User: How can a small binder cover a site where exposed strands offer backbone hydrogen bonds, with greasy and charged side chains close together? The target is a histidine kinase/HSP90-like ATPase domain-containing protein from Acinetobacter.

Target: MKNFSGIAQITDDGIKKHFKNMEPYKAIFELVWNGFDARASNVNVRLHKNALGTVDSVSICDDGDGIDLLNLDNSFQKFNESNKKNDDDLHGSHGRGRLAFHKLANEAVWFTKYKNENAKIRISADTISKYEGELISTENQMGFVSNLKSGTCVVLSSLYPKFKFPSDESFLDSIKKDFVHDKKRQLIEIMA

Starting minibinder: MSSSERLRRLQEAIEEAVRSSDDEDDDFVFFVPRLSDEDLARLVAFAAEIARQNPHVRFRLIRL

Modelled complex:
Amino acid sequence: MKNFSGIAQITDDGIKKHFKNMEPYKAIFELVWNGFDARASNVNVRLHKNALGTVDSVSICDDGDGIDLLNLDNSFQKFNESNKKNDDDLHGSHGRGRLAFHKLANEAVWFTKYKNENAKIRISADTISKYEGELISTENQMGFVSNLKSGTCVVLSSLYPKFKFPSDESFLDSIKKDFVHDKKRQLIEIMA
Amino acid sequence: MSSSERLRRLQEAIEEAVRSSDDEDDDFVFFVPRLSDEDLARLVAFAAEIARQNPHVRFRLIRL
């Protein structure tokens, strides 16, 4: 089993300042766009409810190319202080949008398959400048990802308690606000 | 990729997401790329069938 890690040249606080004006629920939307940037045919968001009906984790899964580990390391090396001060670069940040998870959660784990290589990558919000990764076997891969040619699921956990991370209505309201100027985008409720 | 292959992948993604939910009351939101009205109608019909078979989950589609 091969373990690897990387670290950005900018401090944890410097990274977090880049996102200080981001609406927290928009972080999920940024993670959705990572999938489409990886040429996914779709992206799904799962709000996992525990037995009490409380959302205790969120996963964002795609059938895209997967995470190229060299590109992951390069994006950490290219995240610097001058880029941090330019909020307009968020959508063009070459994968830096994945760090948006810290607006909602203390931890994110990416389960990914890229060109038949399976990996798990973990980033903690309190040490957001560092990632820890592990090459994993197919048996240790998430079922959704292992059944794909390639793809990625990011699992957000330790969601902040001050956000009553709500049922899908608050999440969908945030998405609708981002989409209000595009009449081709629709929310379609599936009724049984 | 052909339109029929794209539709098949979307259907497989819905099935796998439901399979991963086991016994929980999960909410799923699928972001789908721009589809023809015909392919979207087929996808909606498929999702409705899956929802009927799995009453413990809710599905929403967002057409991009």

Advisor: The 64-residue binder pairs its first strand with the target's Val43 to Leu47 and its second with the target's Gln186 to Ile190, while its two helices lie alongside. All structures and effects described here are computed predictions, plausible but untested by experiment. Each mutant is compared with the parent sequence, the best design up to that point.

User: What does p.Arg9Glu/p.Asp27Gly do to the binder?

Advisor: It scores far below the parent sequence, and the model cannot place it reliably. Binder Arg9, in the first helix, only grazes target Ser41, Asn42 and Asp63. Binder Asp27, in the first strand, pairs with the backbone of target Leu47 and forms a salt bridge to target Lys49. Glycine cannot make that bridge and may loosen the strand, but the charge reversal could also be responsible.

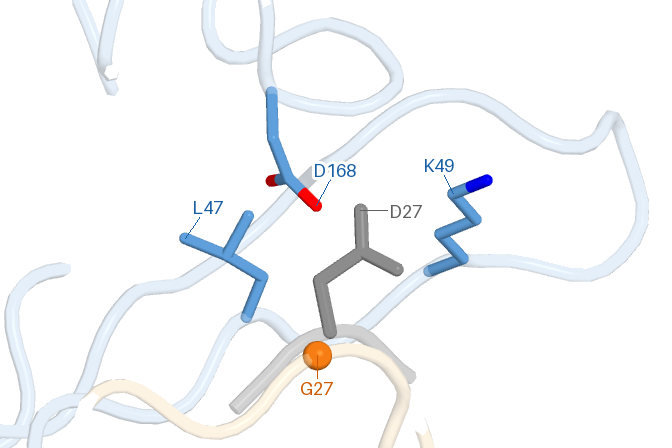
The p.Asp27Gly edit near target Leu47, Lys49 and Asp168, with the old side chain gray, the new orange and target residues blue. Only one of the repeated predictions is pictured each time, with dashes for its possible hydrogen bonds; the text goes by what most predictions agree on, which may be fewer bonds.

User: And p.Val32Gln/p.Arg60Val?

Advisor: Predicted binding is reduced. Binder position 32 makes only glancing contact with either side chain. In the second strand, binder Arg60 lies against target Leu172 and Leu187 and forms salt bridges to target Asp168 and Glu189, whereas valine reaches only Leu172. Losing that reach and charge is the likelier cause, though the edits are not separated.

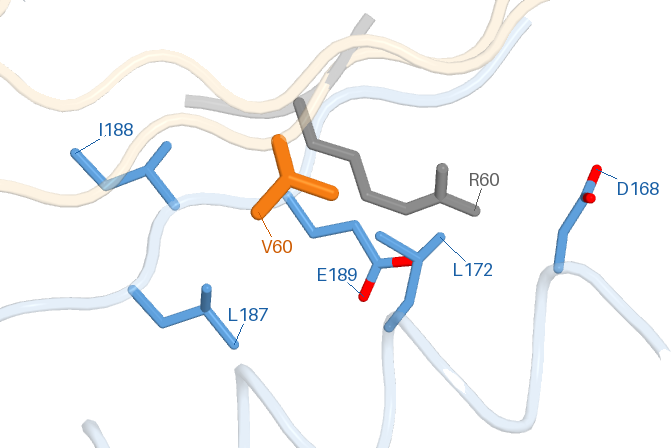
The p.Arg60Val edit with target Asp168, Leu172, Leu187, Ile188 and Glu189.

User: What about p.Phe59Ser, in the second strand?

Advisor: This is a predicted loss. Binder Phe59 rests on target Ile190 and hydrogen-bonds to its backbone. Serine keeps only a faint touch, and binder Val44 also loses Ile190. The ring probably helps hold a hydrophobic cluster around that target residue.

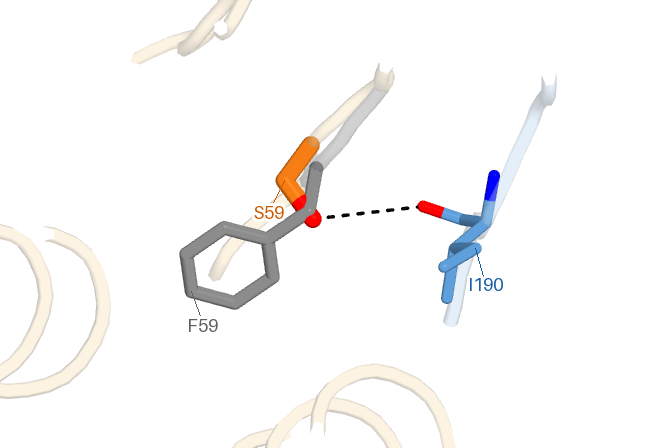
The p.Phe59Ser edit beside target Ile190.

User: How does p.Phe30Leu fare?

Advisor: It brings a large predicted loss, with no dependable binding arrangement. Binder Phe30, in the first strand, lies against target Asn44. That modest contact does not explain so large an effect; the ring might also support the binder's own fold.

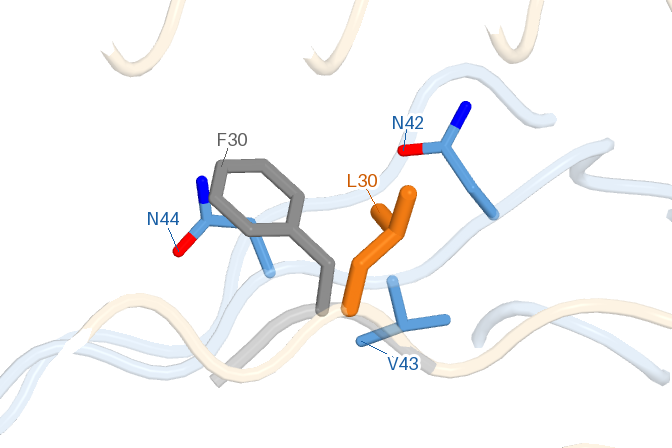
The p.Phe30Leu edit near target Asn42, Val43 and Asn44.

User: What happens with p.Glu24Asp/p.Asp27Glu?

Advisor: Predicted binding is essentially unchanged. In the binder's loop, Asp24 keeps the contact with target His48 and adds a hydrogen bond to it. Binder Glu27 preserves the pairing with target Leu47 and the salt bridge to target Lys49, but still sits near the like charge of target Asp168. The chemistry is much the same, and the parent sequence stays.

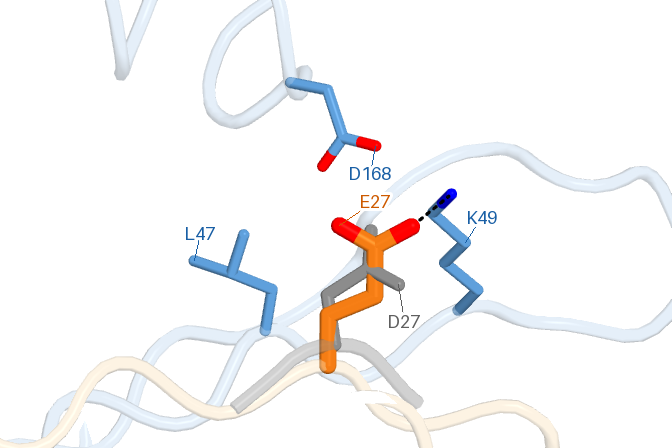
The p.Asp27Glu edit with target Leu47, Lys49 and Asp168.

User: And p.Phe31Asp/p.Ala48Val?

Advisor: The mutant scores far below the parent sequence and has no trustworthy placement. Binder Phe31 fills a hydrophobic pocket formed by target Val32, Phe36, Val43, Val45 and Phe179, and pairs with the Val43 backbone. Burying a carboxylate there should be costly. Binder Ala48, in the second helix, merely brushes target Ile190 to Ala192, although crowding by valine cannot be excluded.

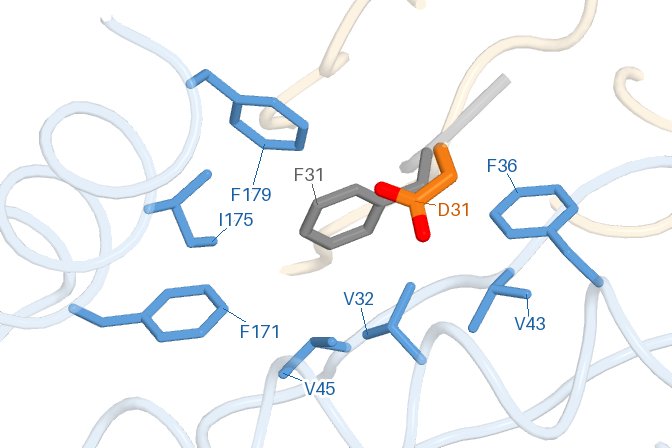
The p.Phe31Asp edit, laid onto the parent's pose, among target Val32, Phe36, Val43, Val45, Phe171, Ile175 and Phe179.

User: What does p.Val29Gly do in that same strand?

Advisor: It reduces predicted binding. Glycine keeps the backbone pairing with target Val45 but gives up valine's contact with target Phe171, and binder Asp27 loses its salt bridge to target Lys49. Backbone bonds alone seem insufficient here, perhaps because a side chain both covers the greasy surface and steadies the strand.

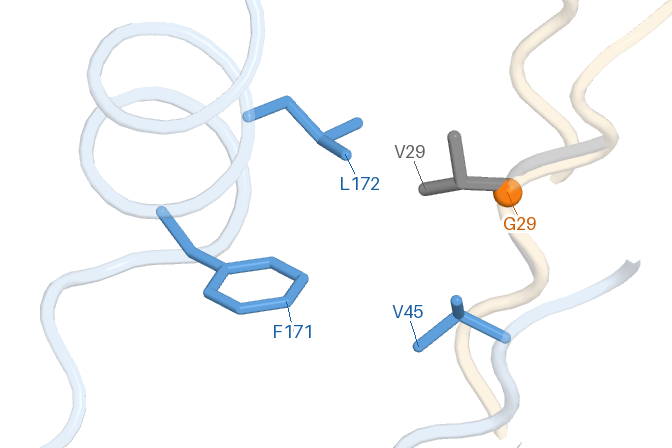
The p.Val29Gly edit near target Val45, Phe171 and Leu172.

User: How about p.Arg19Gly/p.Arg60Lys?

Advisor: The predicted loss is large, and the complex becomes too uncertain to read. Binder Arg19 only skims target Asn147, but glycine could destabilize the first helix. Lysine retains the charge of binder Arg60 without the broad guanidinium group that engages target Asp168 and Glu189. Either edit could be responsible.

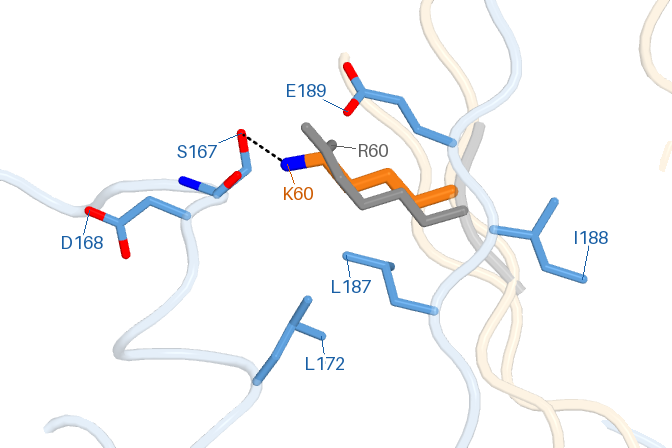
The p.Arg60Lys edit with target Ser167, Asp168, Leu172, Leu187, Ile188 and Glu189.

User: What comes of p.Phe30Leu/p.Leu61Phe?

Advisor: It scores below the parent sequence. Binder Leu30 makes only marginal contact with target Val43 and Asn44. Binder Phe61 still touches target Ile190 but lacks the backbone pairing that leucine makes with target Ile188. Both strands thus appear less well seated, though the contacts do not explain why this loss is milder than with p.Phe30Leu alone.

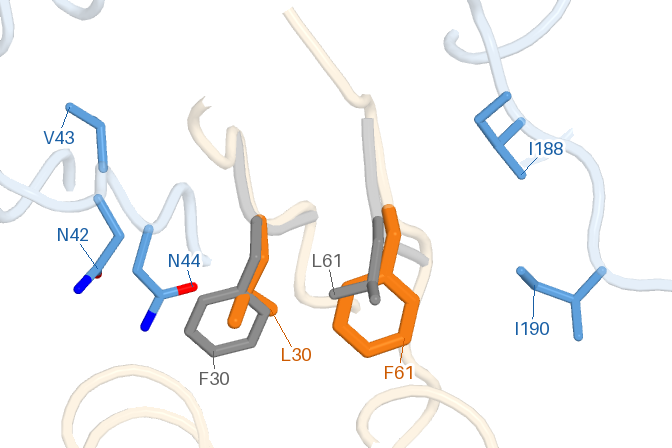
The p.Phe30Leu/p.Leu61Phe edits with target Asn42, Val43, Asn44, Ile188 and Ile190.

User: And p.Phe59Tyr?

Advisor: Predicted binding is reduced. Tyrosine keeps both the backbone pairing and the side-chain contact with target Ile190, yet binder Val44 and Leu61 lose touch with that residue. Taken with the serine mutant, this suggests that the cluster prefers a fully nonpolar ring, and that an added hydroxyl disturbs its neighbors.

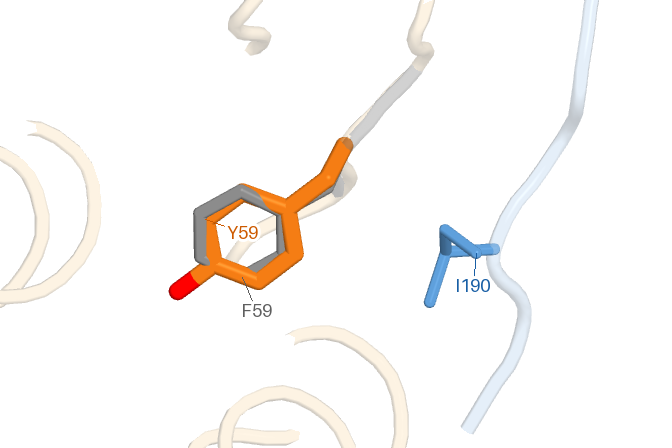
The p.Phe59Tyr edit beside target Ile190.

User: What is the effect of p.Asp27Glu/p.Val29Phe?

Advisor: It is a predicted gain, and this mutant becomes the parent sequence. Both binder positions keep their backbone pairing. Binder Phe29 contacts target Leu172 where valine meets Phe171, while binder Glu27 lies against target Asp168 and lacks the bridge to Lys49. Better hydrophobic filling by the ring is a plausible cause, since Glu27 appears in an earlier neutral mutant, but Phe29 is not tested alone.

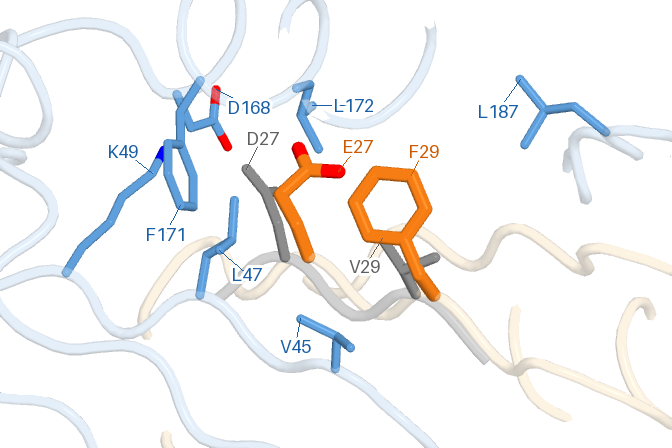
The p.Asp27Glu/p.Val29Phe edits with target Val45, Leu47, Lys49, Asp168, Phe171, Leu172 and Leu187.

User: What about p.Ala51Gln, in the second helix?

Advisor: Predicted binding is improved, and the edit is carried forward. Binder Ala51 hardly reaches target Ile190 and Ala192 in this parent. Glutamine spans the gap, lying against Ile190 and hydrogen-bonding to its backbone. Satisfying an exposed backbone group probably helps, even though binder Arg63 loses a hydrogen bond to target Gln186.

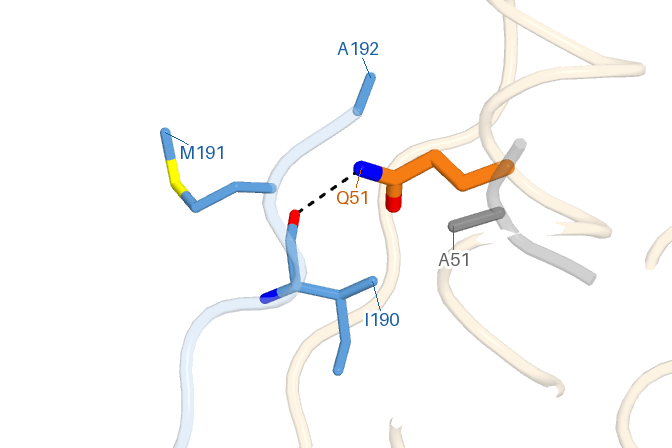
The p.Ala51Gln edit near target Ile190, Met191 and Ala192.

User: How does p.Arg9Trp compare?

Advisor: It scores far below the parent sequence. Binder Arg9 now forms a salt bridge with target Asp63, which tryptophan trades for contact with target Ser41. Binder Met1 and Pro33 also lose contacts nearby. This polar patch seems to favor a positive charge, which would fit the earlier loss with glutamate here too.

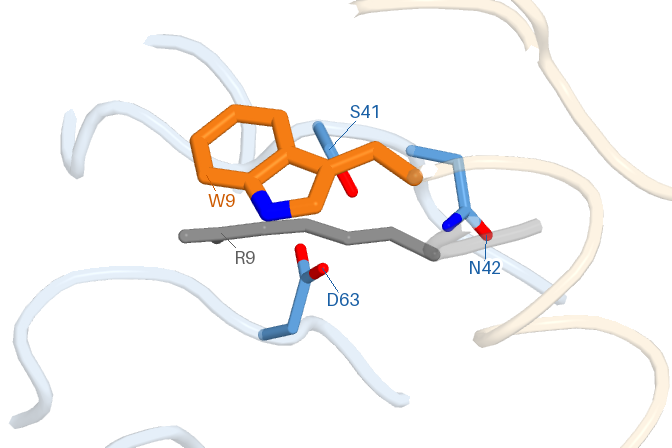
The p.Arg9Trp edit with target Ser41, Asn42 and Asp63.

User: And p.Glu16Ser/p.Asp26Glu?

Advisor: That pair gives a large predicted loss. In the first helix, binder Glu16 hydrogen-bonds to target Asn147 and the Phe144 backbone; serine touches Phe144 but makes neither bond. Binder Glu26 keeps aspartate's salt bridge to target Arg46 and its contact with His48. The shortening at position 16 looks more suspect, although it is not isolated.

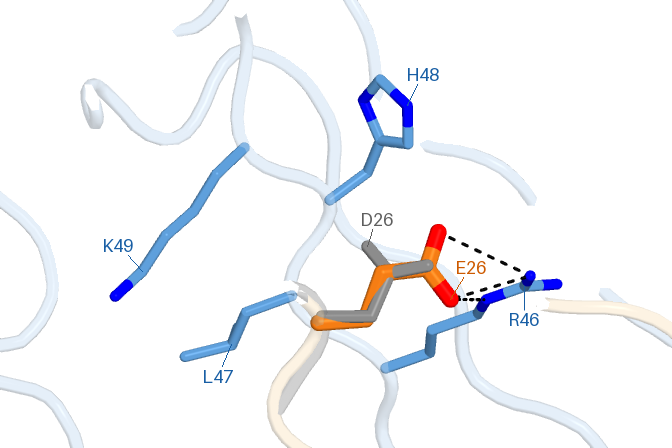
The p.Asp26Glu edit with target Arg46, Leu47, His48 and Lys49.

User: What does p.Leu10Ala/p.Glu16Gln do?

Advisor: It scores above the parent sequence, and both edits are kept. Binder Ala10 retains little of leucine's contact with target Asn42. Binder Gln16 lies against target Phe144 and Asn147, keeping the hydrogen bond to Asn147 but not the one to the Phe144 backbone. Elsewhere, binder Arg58 gains a salt bridge to target Glu189. Reach and polarity may matter more than charge at position 16, but neither edit can take sole credit.

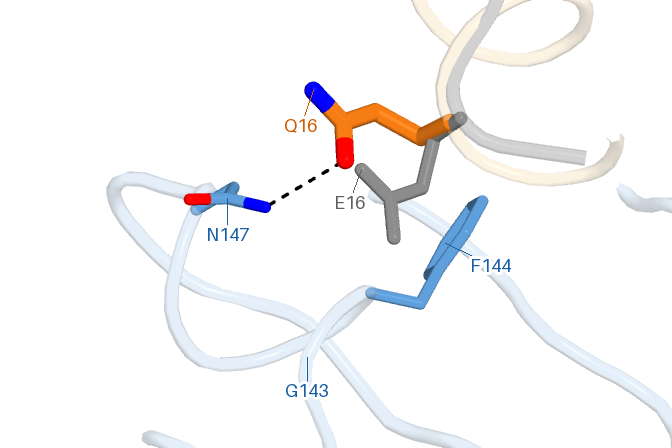
The p.Glu16Gln edit near target Gly143, Phe144 and Asn147.

User: And p.Ile62Val, in the second strand?

Advisor: Predicted binding is about level, so the parent sequence stays. Binder Ile62 contacts target Leu187, whereas valine contacts target Ile175, and the bridge from binder Arg58 to target Glu189 disappears. Either branched, nonpolar side chain appears to suit this spot.

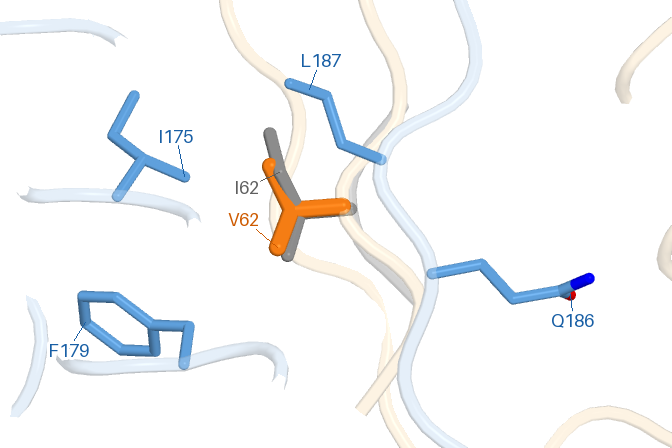
The p.Ile62Val edit with target Ile175, Phe179, Gln186 and Leu187.

User: Which design is best overall?

Advisor: The one carrying p.Leu10Ala/p.Glu16Gln/p.Asp27Glu/p.Val29Phe/p.Ala51Gln scores far above the start, with a confidently modelled interface.

Final sequence: MSSSERLRRAQEAIEQAVRSSDDEDDEFFFFVPRLSDEDLARLVAFAAEIQRQNPHVRFRLIRL

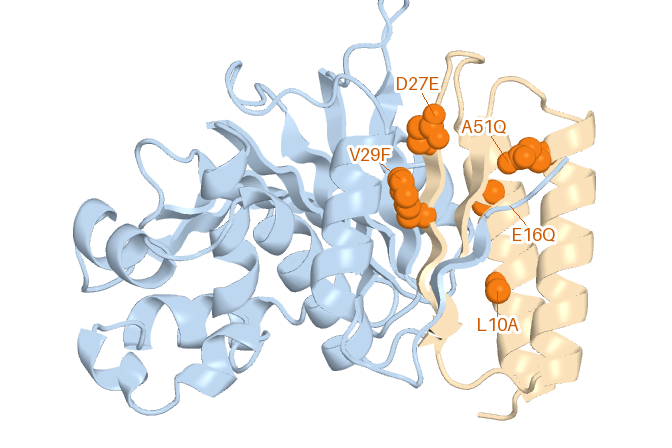
The final complex, with the target pale blue, the binder pale orange and side chains that differ from the start as orange spheres.

User: What does this target want from a binder?

Advisor: The predictions favor two strands paired with the target's backbone and supported by hydrophobic side chains. Binder Phe31 fills the pocket around target Phe36 and Phe179, and binder Phe29 covers target Leu47, Phe171, Leu172 and Ile175 in the final model. Phenylalanine is also preferred at binder positions 30 and 59, while position 62 accepts isoleucine or valine.

Around that core, they favor polar side chains with enough reach: binder Arg9 for target Asp63, binder Arg60 for target Glu189, binder Gln51 for the target Ile190 backbone, and binder Gln16 for target Asn147. Acids at binder positions 26 and 27 complement target Arg46 and Lys49.

On the binder, they disfavor glycine at 29, leucine at 30, serine or tyrosine at 59, and tryptophan at 9. Charge at 31, glycine at 19 or 27, serine at 16 and replacing Arg60 also look unfavorable, though that evidence comes only from paired edits.